# Refining a minibinder against an Mth938-like protein

The target was an Mth938-like domain-containing protein from Sphingomonadales.

Target sequence: MELRRDDAGQGPIVTGFAGRGFRVRDDVFPGGLLLSPVRALAWTGAPSPDELTLAVLGDLLDVEPRPEFLLLGTGAGLRQPPRAFVRELEAKGIGVEVMDSRAAARAWGVLRAEERWIVAALLPL

Its binding site combined a helix bearing R102, R106, V110 and E114 with strand residues F17, F69, E97 and M99. Loops contributed A76, L78, D100, E115 and R116. The binder, 87 residues long, met this surface mainly with its β-strands.

Starting binder: MIVSYKASIFINKDGKPYIAIFISKKDEEDEDEYTIYVVDIYLNDNGKFDMRIHAFESEGDYEEEKEYDLEDLTFEEVIEKLKSLLQ

The two are predicted to dock like this:
């Protein structure tokens, strides 16, 4: 098992929940959240899970090297994204791991502590 | 109680495969009452399984984090532990 360093990692970590949103260290994102290894951004205009397209991710996928997968949080409950959304990511060589947003937020922390090179898009709770 | 889960197979930095299981449990009536498990399962050099469980449990206004390491489990012991987490 790869151990996370006690420097708390250099990237964003979800440390809690606030209303329908997320706490990322000292910052609060009251709505949706986009995560990469180096930044956290408010996901403005996040659609319902059933209406996801790559366009709503903005430049999230523009990380070097290419992320292993997108960790997708679908809100308060588990919902399936459109199949076309998943196929488009897979065509770019990027997997998709789908779970509810609370699980995704905690999975992000554990997976990043293992130094997995991933991105995340979390719909609000 | 609403339970959802996802299992995936990943490969770590050392090239070793592991199973990751993400479990979300929440109360149907109180959205602030939840438990999240992130479970990593490795096949070890003895032909048995090592299991690390990260638990995130709601506690009033905050969340309690705990970590458990179980070593040298048989397959049956892994299954029984997973069943207990899903209950």
């Amino acid at each position: 098992m790869e151990l996370r360093r006690d420097d708390a990692g250099q990237g964003p970590i979800v440390t809690g929940f606030a209303g329908r949103g997320f706490r990322v260290r000292d910052d609060v994102f009251p709505g949706g959240l986009l995560l990469s290894p180096v930044r956290a951004l408010a996901w403005t205009g996040a659609p319902s899970p059933d209406e996801l397209t790559l366009a709503v991710l903005g430049d999230l996928l523009d990380v070097e090297p290419r992320p292993e997968f997108l960790l997708l949080g679908t809100g308060a409950g588990l919902r399936q994204p459109p199949r076309a959304f998943v196929r488009e990511l897979e065509a770019k060589g990027i997997g998709v791991e789908v779970m509810d947003s609370r699980a995704a937020a905690r999975a992000w922390g554990v997976l990043r502590a293992e130094e997995r090179w991933i991105v995340a898009a979390l719909l609000p709770l | 109680m609403i339970v959802s889960y996802k299992a995936s197979i990943f490969i770590n930095k050392d090239g070793k495969p592991y199973i990751a299981i993400f479990i979300s449990k929440k109360d149907e009536e109180d959205e602030d009452e939840y438990t999240i498990y992130v479970v990593d399962i490795y096949l070890n050099d003895n032909g048995k399984f090592d299991m690390r469980i990260h638990a995130f449990e709601s506690e009033g206004d905050y969340e309690e984090e705990k970590e458990y390491d179980l070593e040298d489990l048989t397959f049956e012991e892994v299954i029984e532990k997973l069943k207990s987490l899903l209950q």

All structures and binding effects described here were computed, and none was measured in a laboratory. Each variant was made from, and compared with, the best design so far, called the template. Mutations always refer to the binder.

## 1. F22M

Binder F22, on strand 2, lay against target M99, A107 and L111. Changing it to methionine sharply decreased predicted affinity. M22 kept M99 and L111 but traded A107 for F69 and E97, while the binder slid and lost its S4 contacts and K6 salt bridge. A rigid ring probably suited this hydrophobic patch better than a flexible chain.

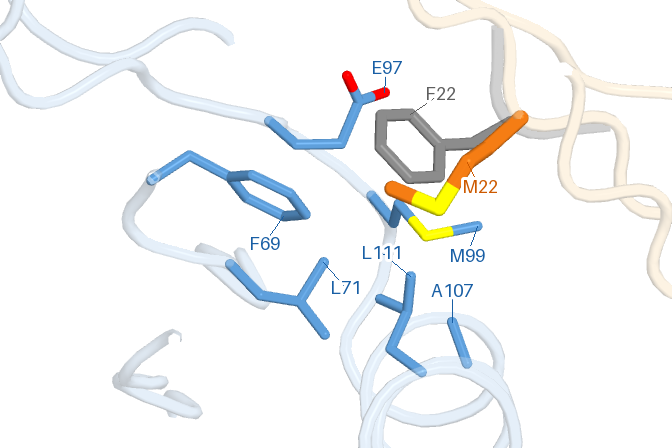
F22M near target M99, A107 and L111, with the old side chain gray, the new one orange and target residues blue. Here and below, any dashes link polar atoms that lie close in one sampled model; only those that persist from model to model count as bonds in the text.

## 2. F56A

On strand 4, binder F56 covered R106 and V110 of the target helix. Predicted affinity decreased greatly with alanine. A56 only grazed V110, and the binder slipped much as in variant 1. A methyl group was presumably too small to shield the valine and the arginine's aliphatic stem.

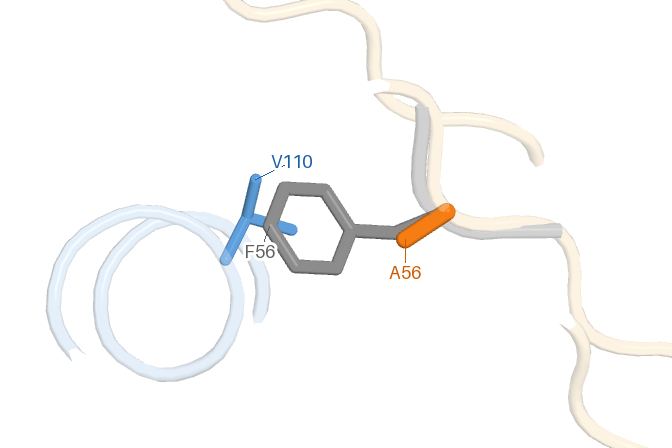
F56A beside target V110.

## 3. E63M

Binder E63, on strand 5, formed a salt bridge with target R106. Methionine here brought a large decrease in predicted affinity. M63 found no lasting partner and the binder docked differently, suggesting that the charge pair had helped position it.

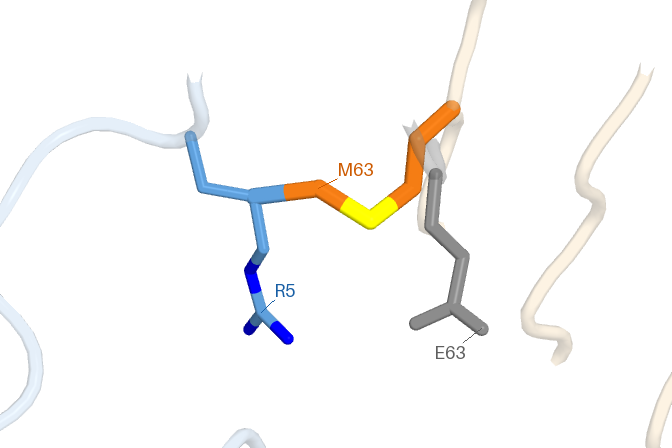
E63M near target R5.

## 4. S4G, Y42H and E63R

Binder S4, on strand 1, touched target L78 and hydrogen-bonded to D100. Y42 had no stable target contact, and E63 paired with R106. Together, the mutations strongly decreased predicted affinity. The binding mode changed, and none of the new residues engaged the target. Losing the serine hydroxyl or bringing a positive charge toward R106 could each have contributed.

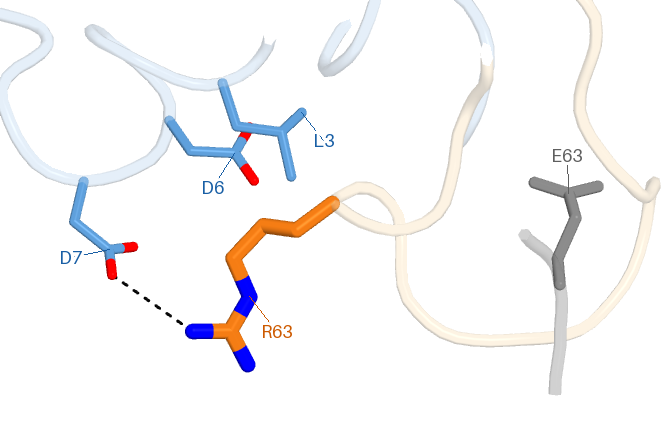
E63R with target L3, D6 and D7.

## 5. I11E

Binder I11, on strand 1, hydrogen-bonded through its backbone to target R116. With glutamate, predicted affinity decreased steeply. No reliable binding arrangement emerged. Glutamate has the same backbone groups, so the original contact does not explain the result.

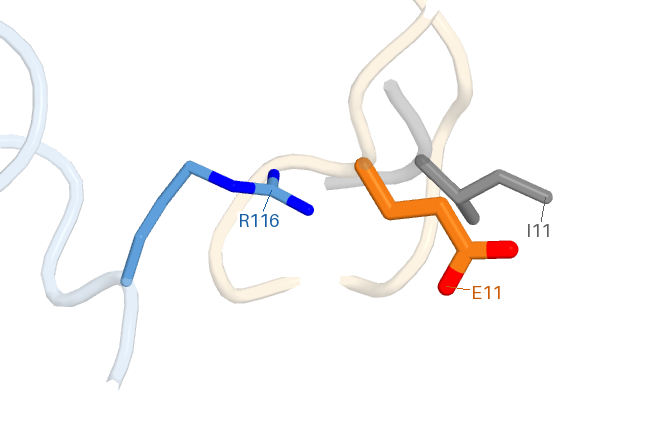
I11E near target R116, placed on the template's pose.

## 6. K13A, S24A and V38I

Binder loop residue K13 made a salt bridge with target E115, S24 on strand 2 hydrogen-bonded to D100, and V38 on strand 3 touched V110. The combination produced a large decrease in predicted affinity. Both alanines lacked steady contacts, while I38 reached L111 as well as V110 in a displaced binder. Lost polar links and added bulk were both plausible causes.

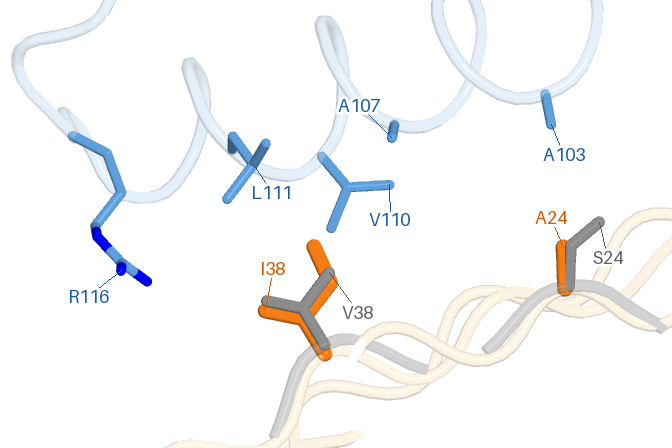
V38I and S24A with target A103, A107, V110, L111 and R116.

## 7. K13R

This mutation kept the positive charge with which binder K13 paired with target E115. Predicted affinity decreased markedly. The binder settled into another orientation, where R13 lay against E68 and W117 and made a backbone hydrogen bond to E68. Charge alone evidently did not preserve the arrangement, perhaps because arginine differs in reach and shape.

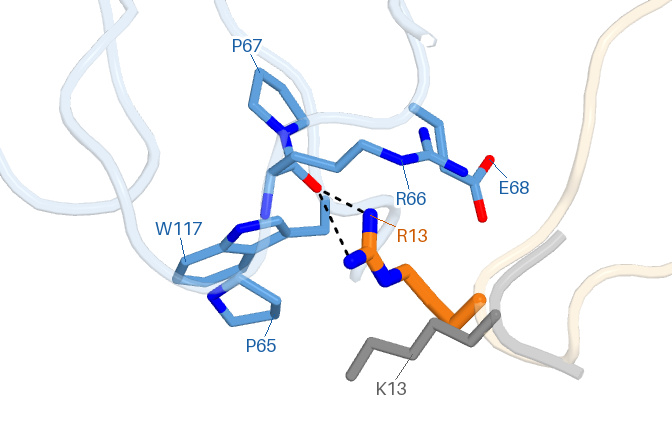
R13 of the K13R variant near target E68 and W117.

## 8. R52F

Binder R52, on strand 4, had no persistent contact with the target. Phenylalanine caused a severe decrease in predicted affinity. F52 made no steady contact either, yet the binder docked differently. The contacts offer no explanation.

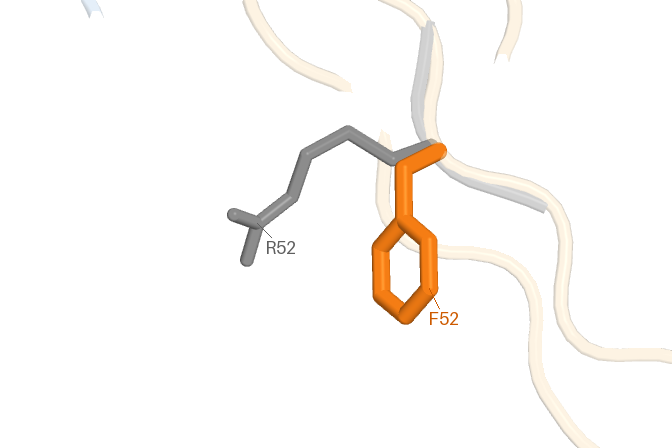
R52F, with no target residue close enough to be drawn.

## 9. I36W

Binder I36, on strand 3, nestled against target R102, A103 and R106. Predicted affinity decreased drastically with tryptophan. The complex could not be modelled with confidence, possibly because the large indole did not fit against the helix.

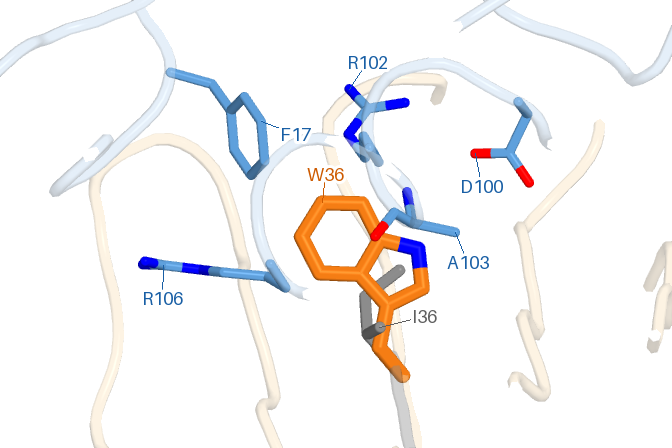
I36W placed on the template's pose, near target R102, A103 and R106.

## 10. S4T

Threonine added a methyl group to binder S4, which touched target L78 and hydrogen-bonded to D100. The result was a large decrease in predicted affinity, with no dependable docking. Since the hydroxyl remained, branching next to the backbone may have crowded the site or misdirected the hydrogen bond.

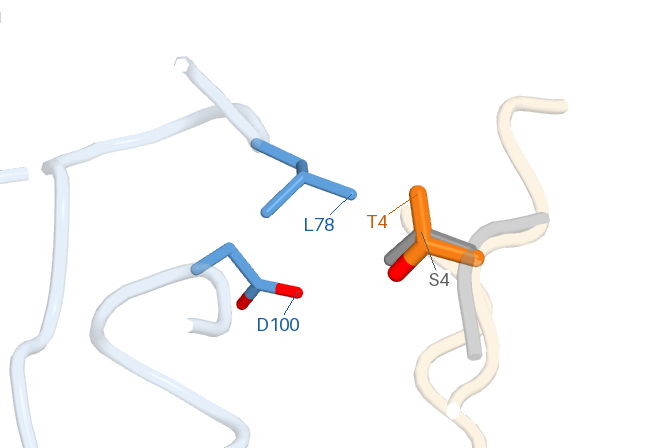
S4T placed on the template's pose, near target L78 and D100.

## 11. S4T, Y18E and E63D

Binder S4 contacted target L78 and D100, Y18 on strand 2 hydrogen-bonded to E114 and R116, and E63 paired with R106. Predicted affinity decreased, though less severely than with S4T alone. The binder adopted another arrangement in which none of the new residues held the target. Aspartate may have been too short for R106, but the effects could not be separated.

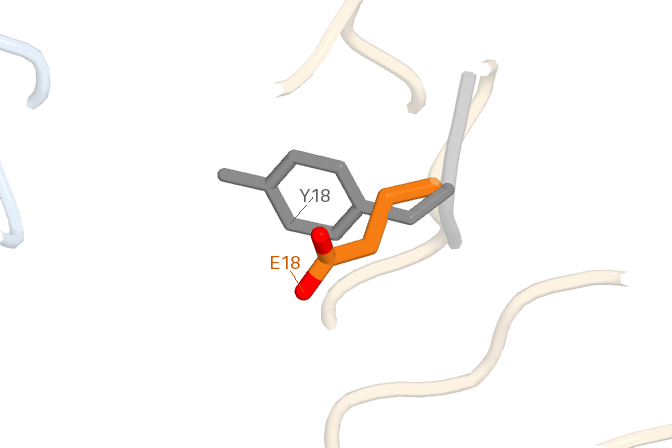
Y18E, with no target residue within drawing range.

## 12. K26F

Binder K26, on strand 2, hydrogen-bonded to the backbone of target A76. Phenylalanine increased predicted affinity, and this variant became the template. F26 rested against R102. Binder I36 gained F17 and lost A103, while S4 left L78 and K6 no longer lay snugly against E97. An aromatic ring can pair favorably with arginine, and removing a positive charge near R102 may also have helped.

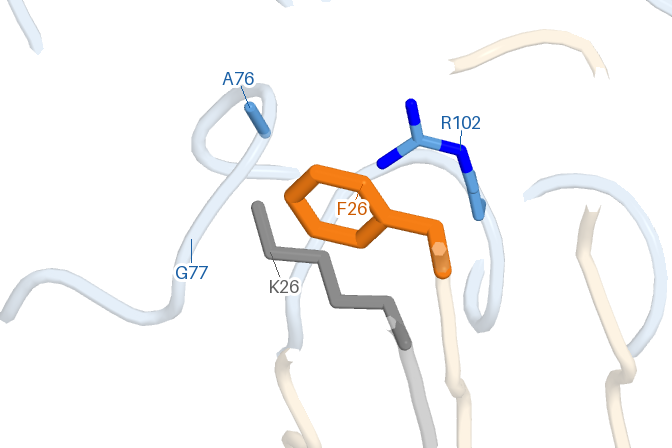
K26F among target A76, G77 and R102.

## 13. D40Q

Binder D40, on strand 3, sat close to the like charge of target E114. With glutamine, predicted affinity was essentially unchanged, so the template stayed. Q40 hydrogen-bonded to E114 and binder V38 gained contact with R106, but Y18 lost its hydrogen bond to R116. The gains and the loss may have cancelled.

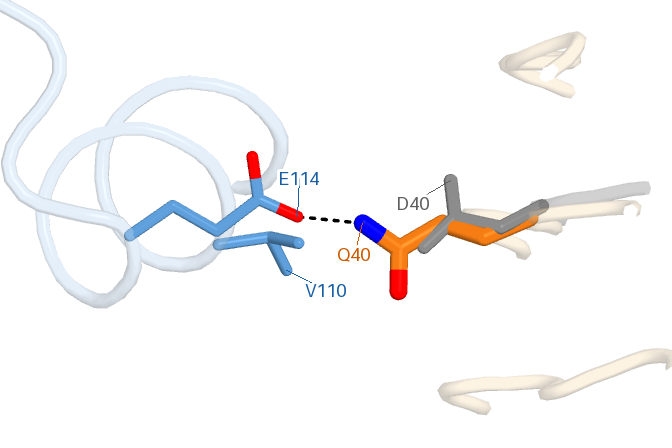
D40Q beside target V110 and E114.

## 14. F10L

Binder F10, on strand 1, spanned target F69, E97, L111 and R116. Leucine decreased predicted affinity by a wide margin. L10 retained only F69, and the binding mode changed. In this template, the ring's broader coverage may have helped hold the binder in place.

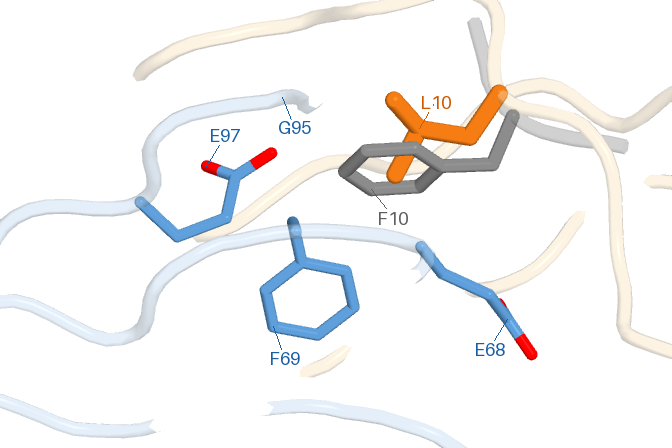
F10L near target E68, F69, G95 and E97.

## 15. V38I

Binder V38, which touched target V110, was now mutated on its own. A large decrease in predicted affinity followed. I38 reached V110 and L111, as in variant 6, but the binder was reoriented. Both results suggested little room for extra bulk against the helix.

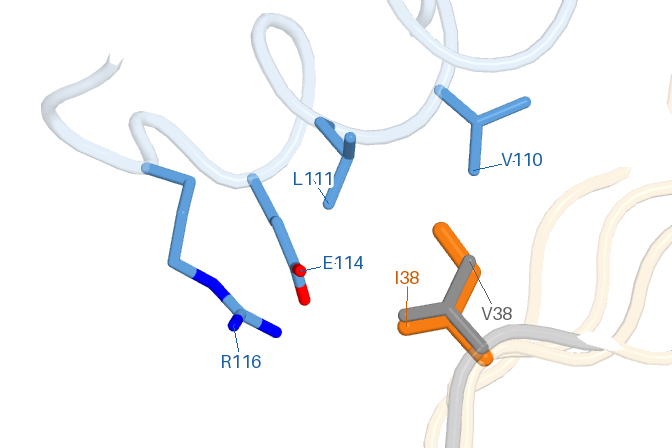
V38I with target V110, L111, E114 and R116.

## 16. S4N

In the current template, binder S4 only hydrogen-bonded to target D100. Predicted affinity increased with asparagine, and S4N joined K26F in the template. N4 lay against D100 and hydrogen-bonded to the backbone of A76 and L78. Its amide probably reached loop atoms that glycine, serine and threonine could not, without threonine's branching near the backbone.

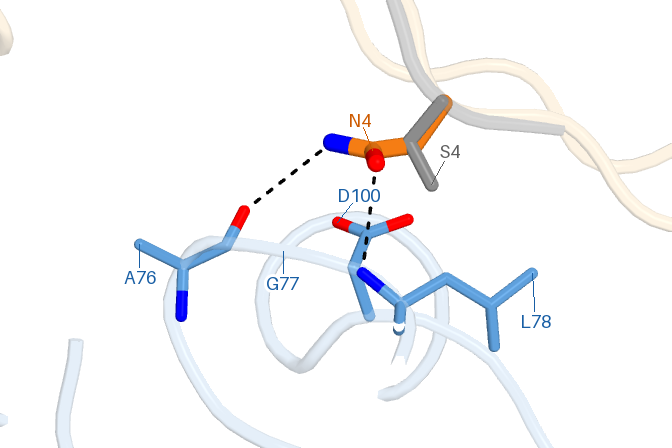
S4N beside target A76, G77, L78 and D100.

## 17. F10L, I21V and D40Q

Binder F10 covered target F69, E97, L111 and R116. I21, on strand 2, had no steady target contact, and D40 faced the negative charge of E114. This combination increased predicted affinity, and all three mutations were carried forward.

L10 touched F69 and E97, V21 remained out of contact, and Q40 hydrogen-bonded to E114. Binder Y18 lost its bonds to E114 and R116. On the previous template, F10L alone had been very damaging and D40Q neutral, and I21V was never tried alone, so no single mutation could take the credit. N4 or the accompanying mutations may have made leucine tolerable.

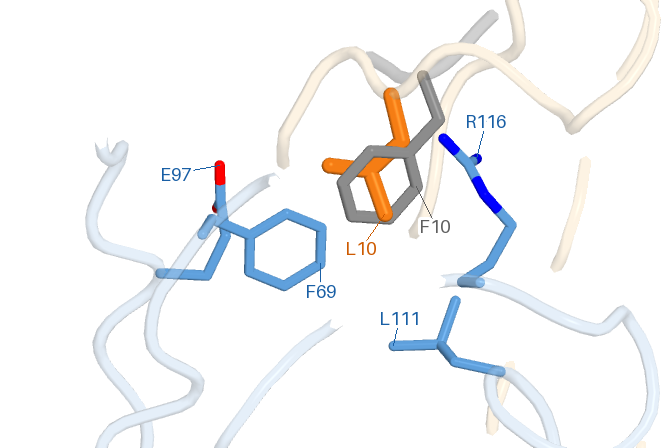
F10L with target F69, E97, L111 and R116.

## 18. F26M, Y34R and F56A

Binder F26 now touched target A76 and R102, Y34 on strand 3 lay against F17 and R102, and F56 covered R106 and V110. Replacing these aromatics decreased predicted affinity sharply, and the template was retained.

M26 lost contact, and A56 kept only R106. R34 hydrogen-bonded to the backbone of A76 but pressed against the like-charged R102. The binder moved, and N4 lost its loop hydrogen bonds. Repulsion and lost aromatic surface were likely contributors, and F56A had already been costly alone.

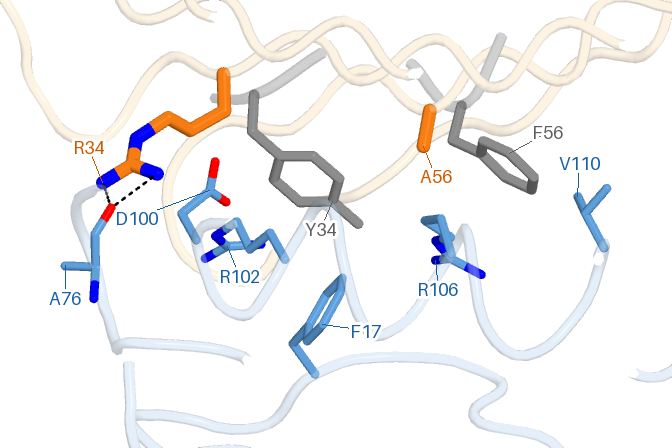
Y34R and F56A near target F17, A76, R102, R106 and V110.

## The final design and what the target wants

Variant 17 was the best design, carrying S4N, F10L, I21V, K26F and D40Q. Its predicted affinity was far higher than that of the starting binder, and its interface was modelled with confidence.

Final binder: MIVNYKASILINKDGKPYIAVFISKFDEEDEDEYTIYVVQIYLNDNGKFDMRIHAFESEGDYEEEKEYDLEDLTFEEVIEKLKSLLQ

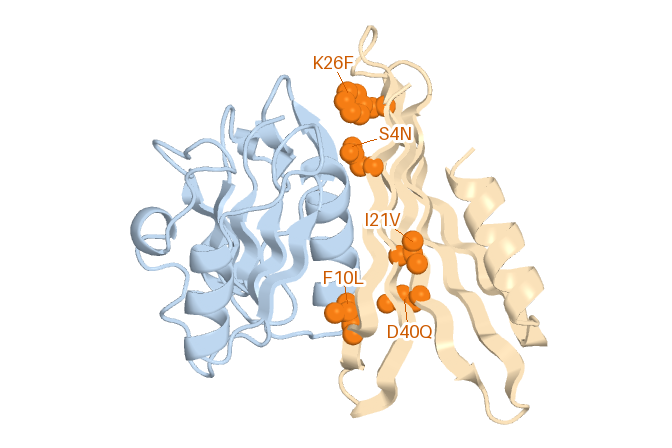
The final complex, with the target pale blue, the binder pale orange and side chains that differ from the start as orange spheres.

The predictions favored aromatic and hydrophobic cover along the target helix. Binder F22 met M99 and A107, F26 and Y34 lay against R102, and F56 covered R106 and V110. Between them, positions 36 and 38 were better served by isoleucine and valine, respectively, than by the larger replacements tried. Position 10 accepted leucine against F69 and E97, but only in combination with other mutations.

Around this core, the predictions favored well-placed polar groups: asparagine at binder position 4 for the target's A76–L78 backbone, and glutamate at 63 for R106. The final model also paired binder K6 and S8 with target E97, S24 with D100, and the I11 backbone with R116. Q40 suited E114 chemically, though it gave no gain alone.

The predictions argued against removing the rings at positions 22 and 56, enlarging 36 or 38, placing threonine at 4, and probably bringing positive charge toward target R102 or R106. Mutations at 11, 13 and 52 were also costly for less clear reasons, so even conservative or distant changes call for a check that the binder still docks the same way.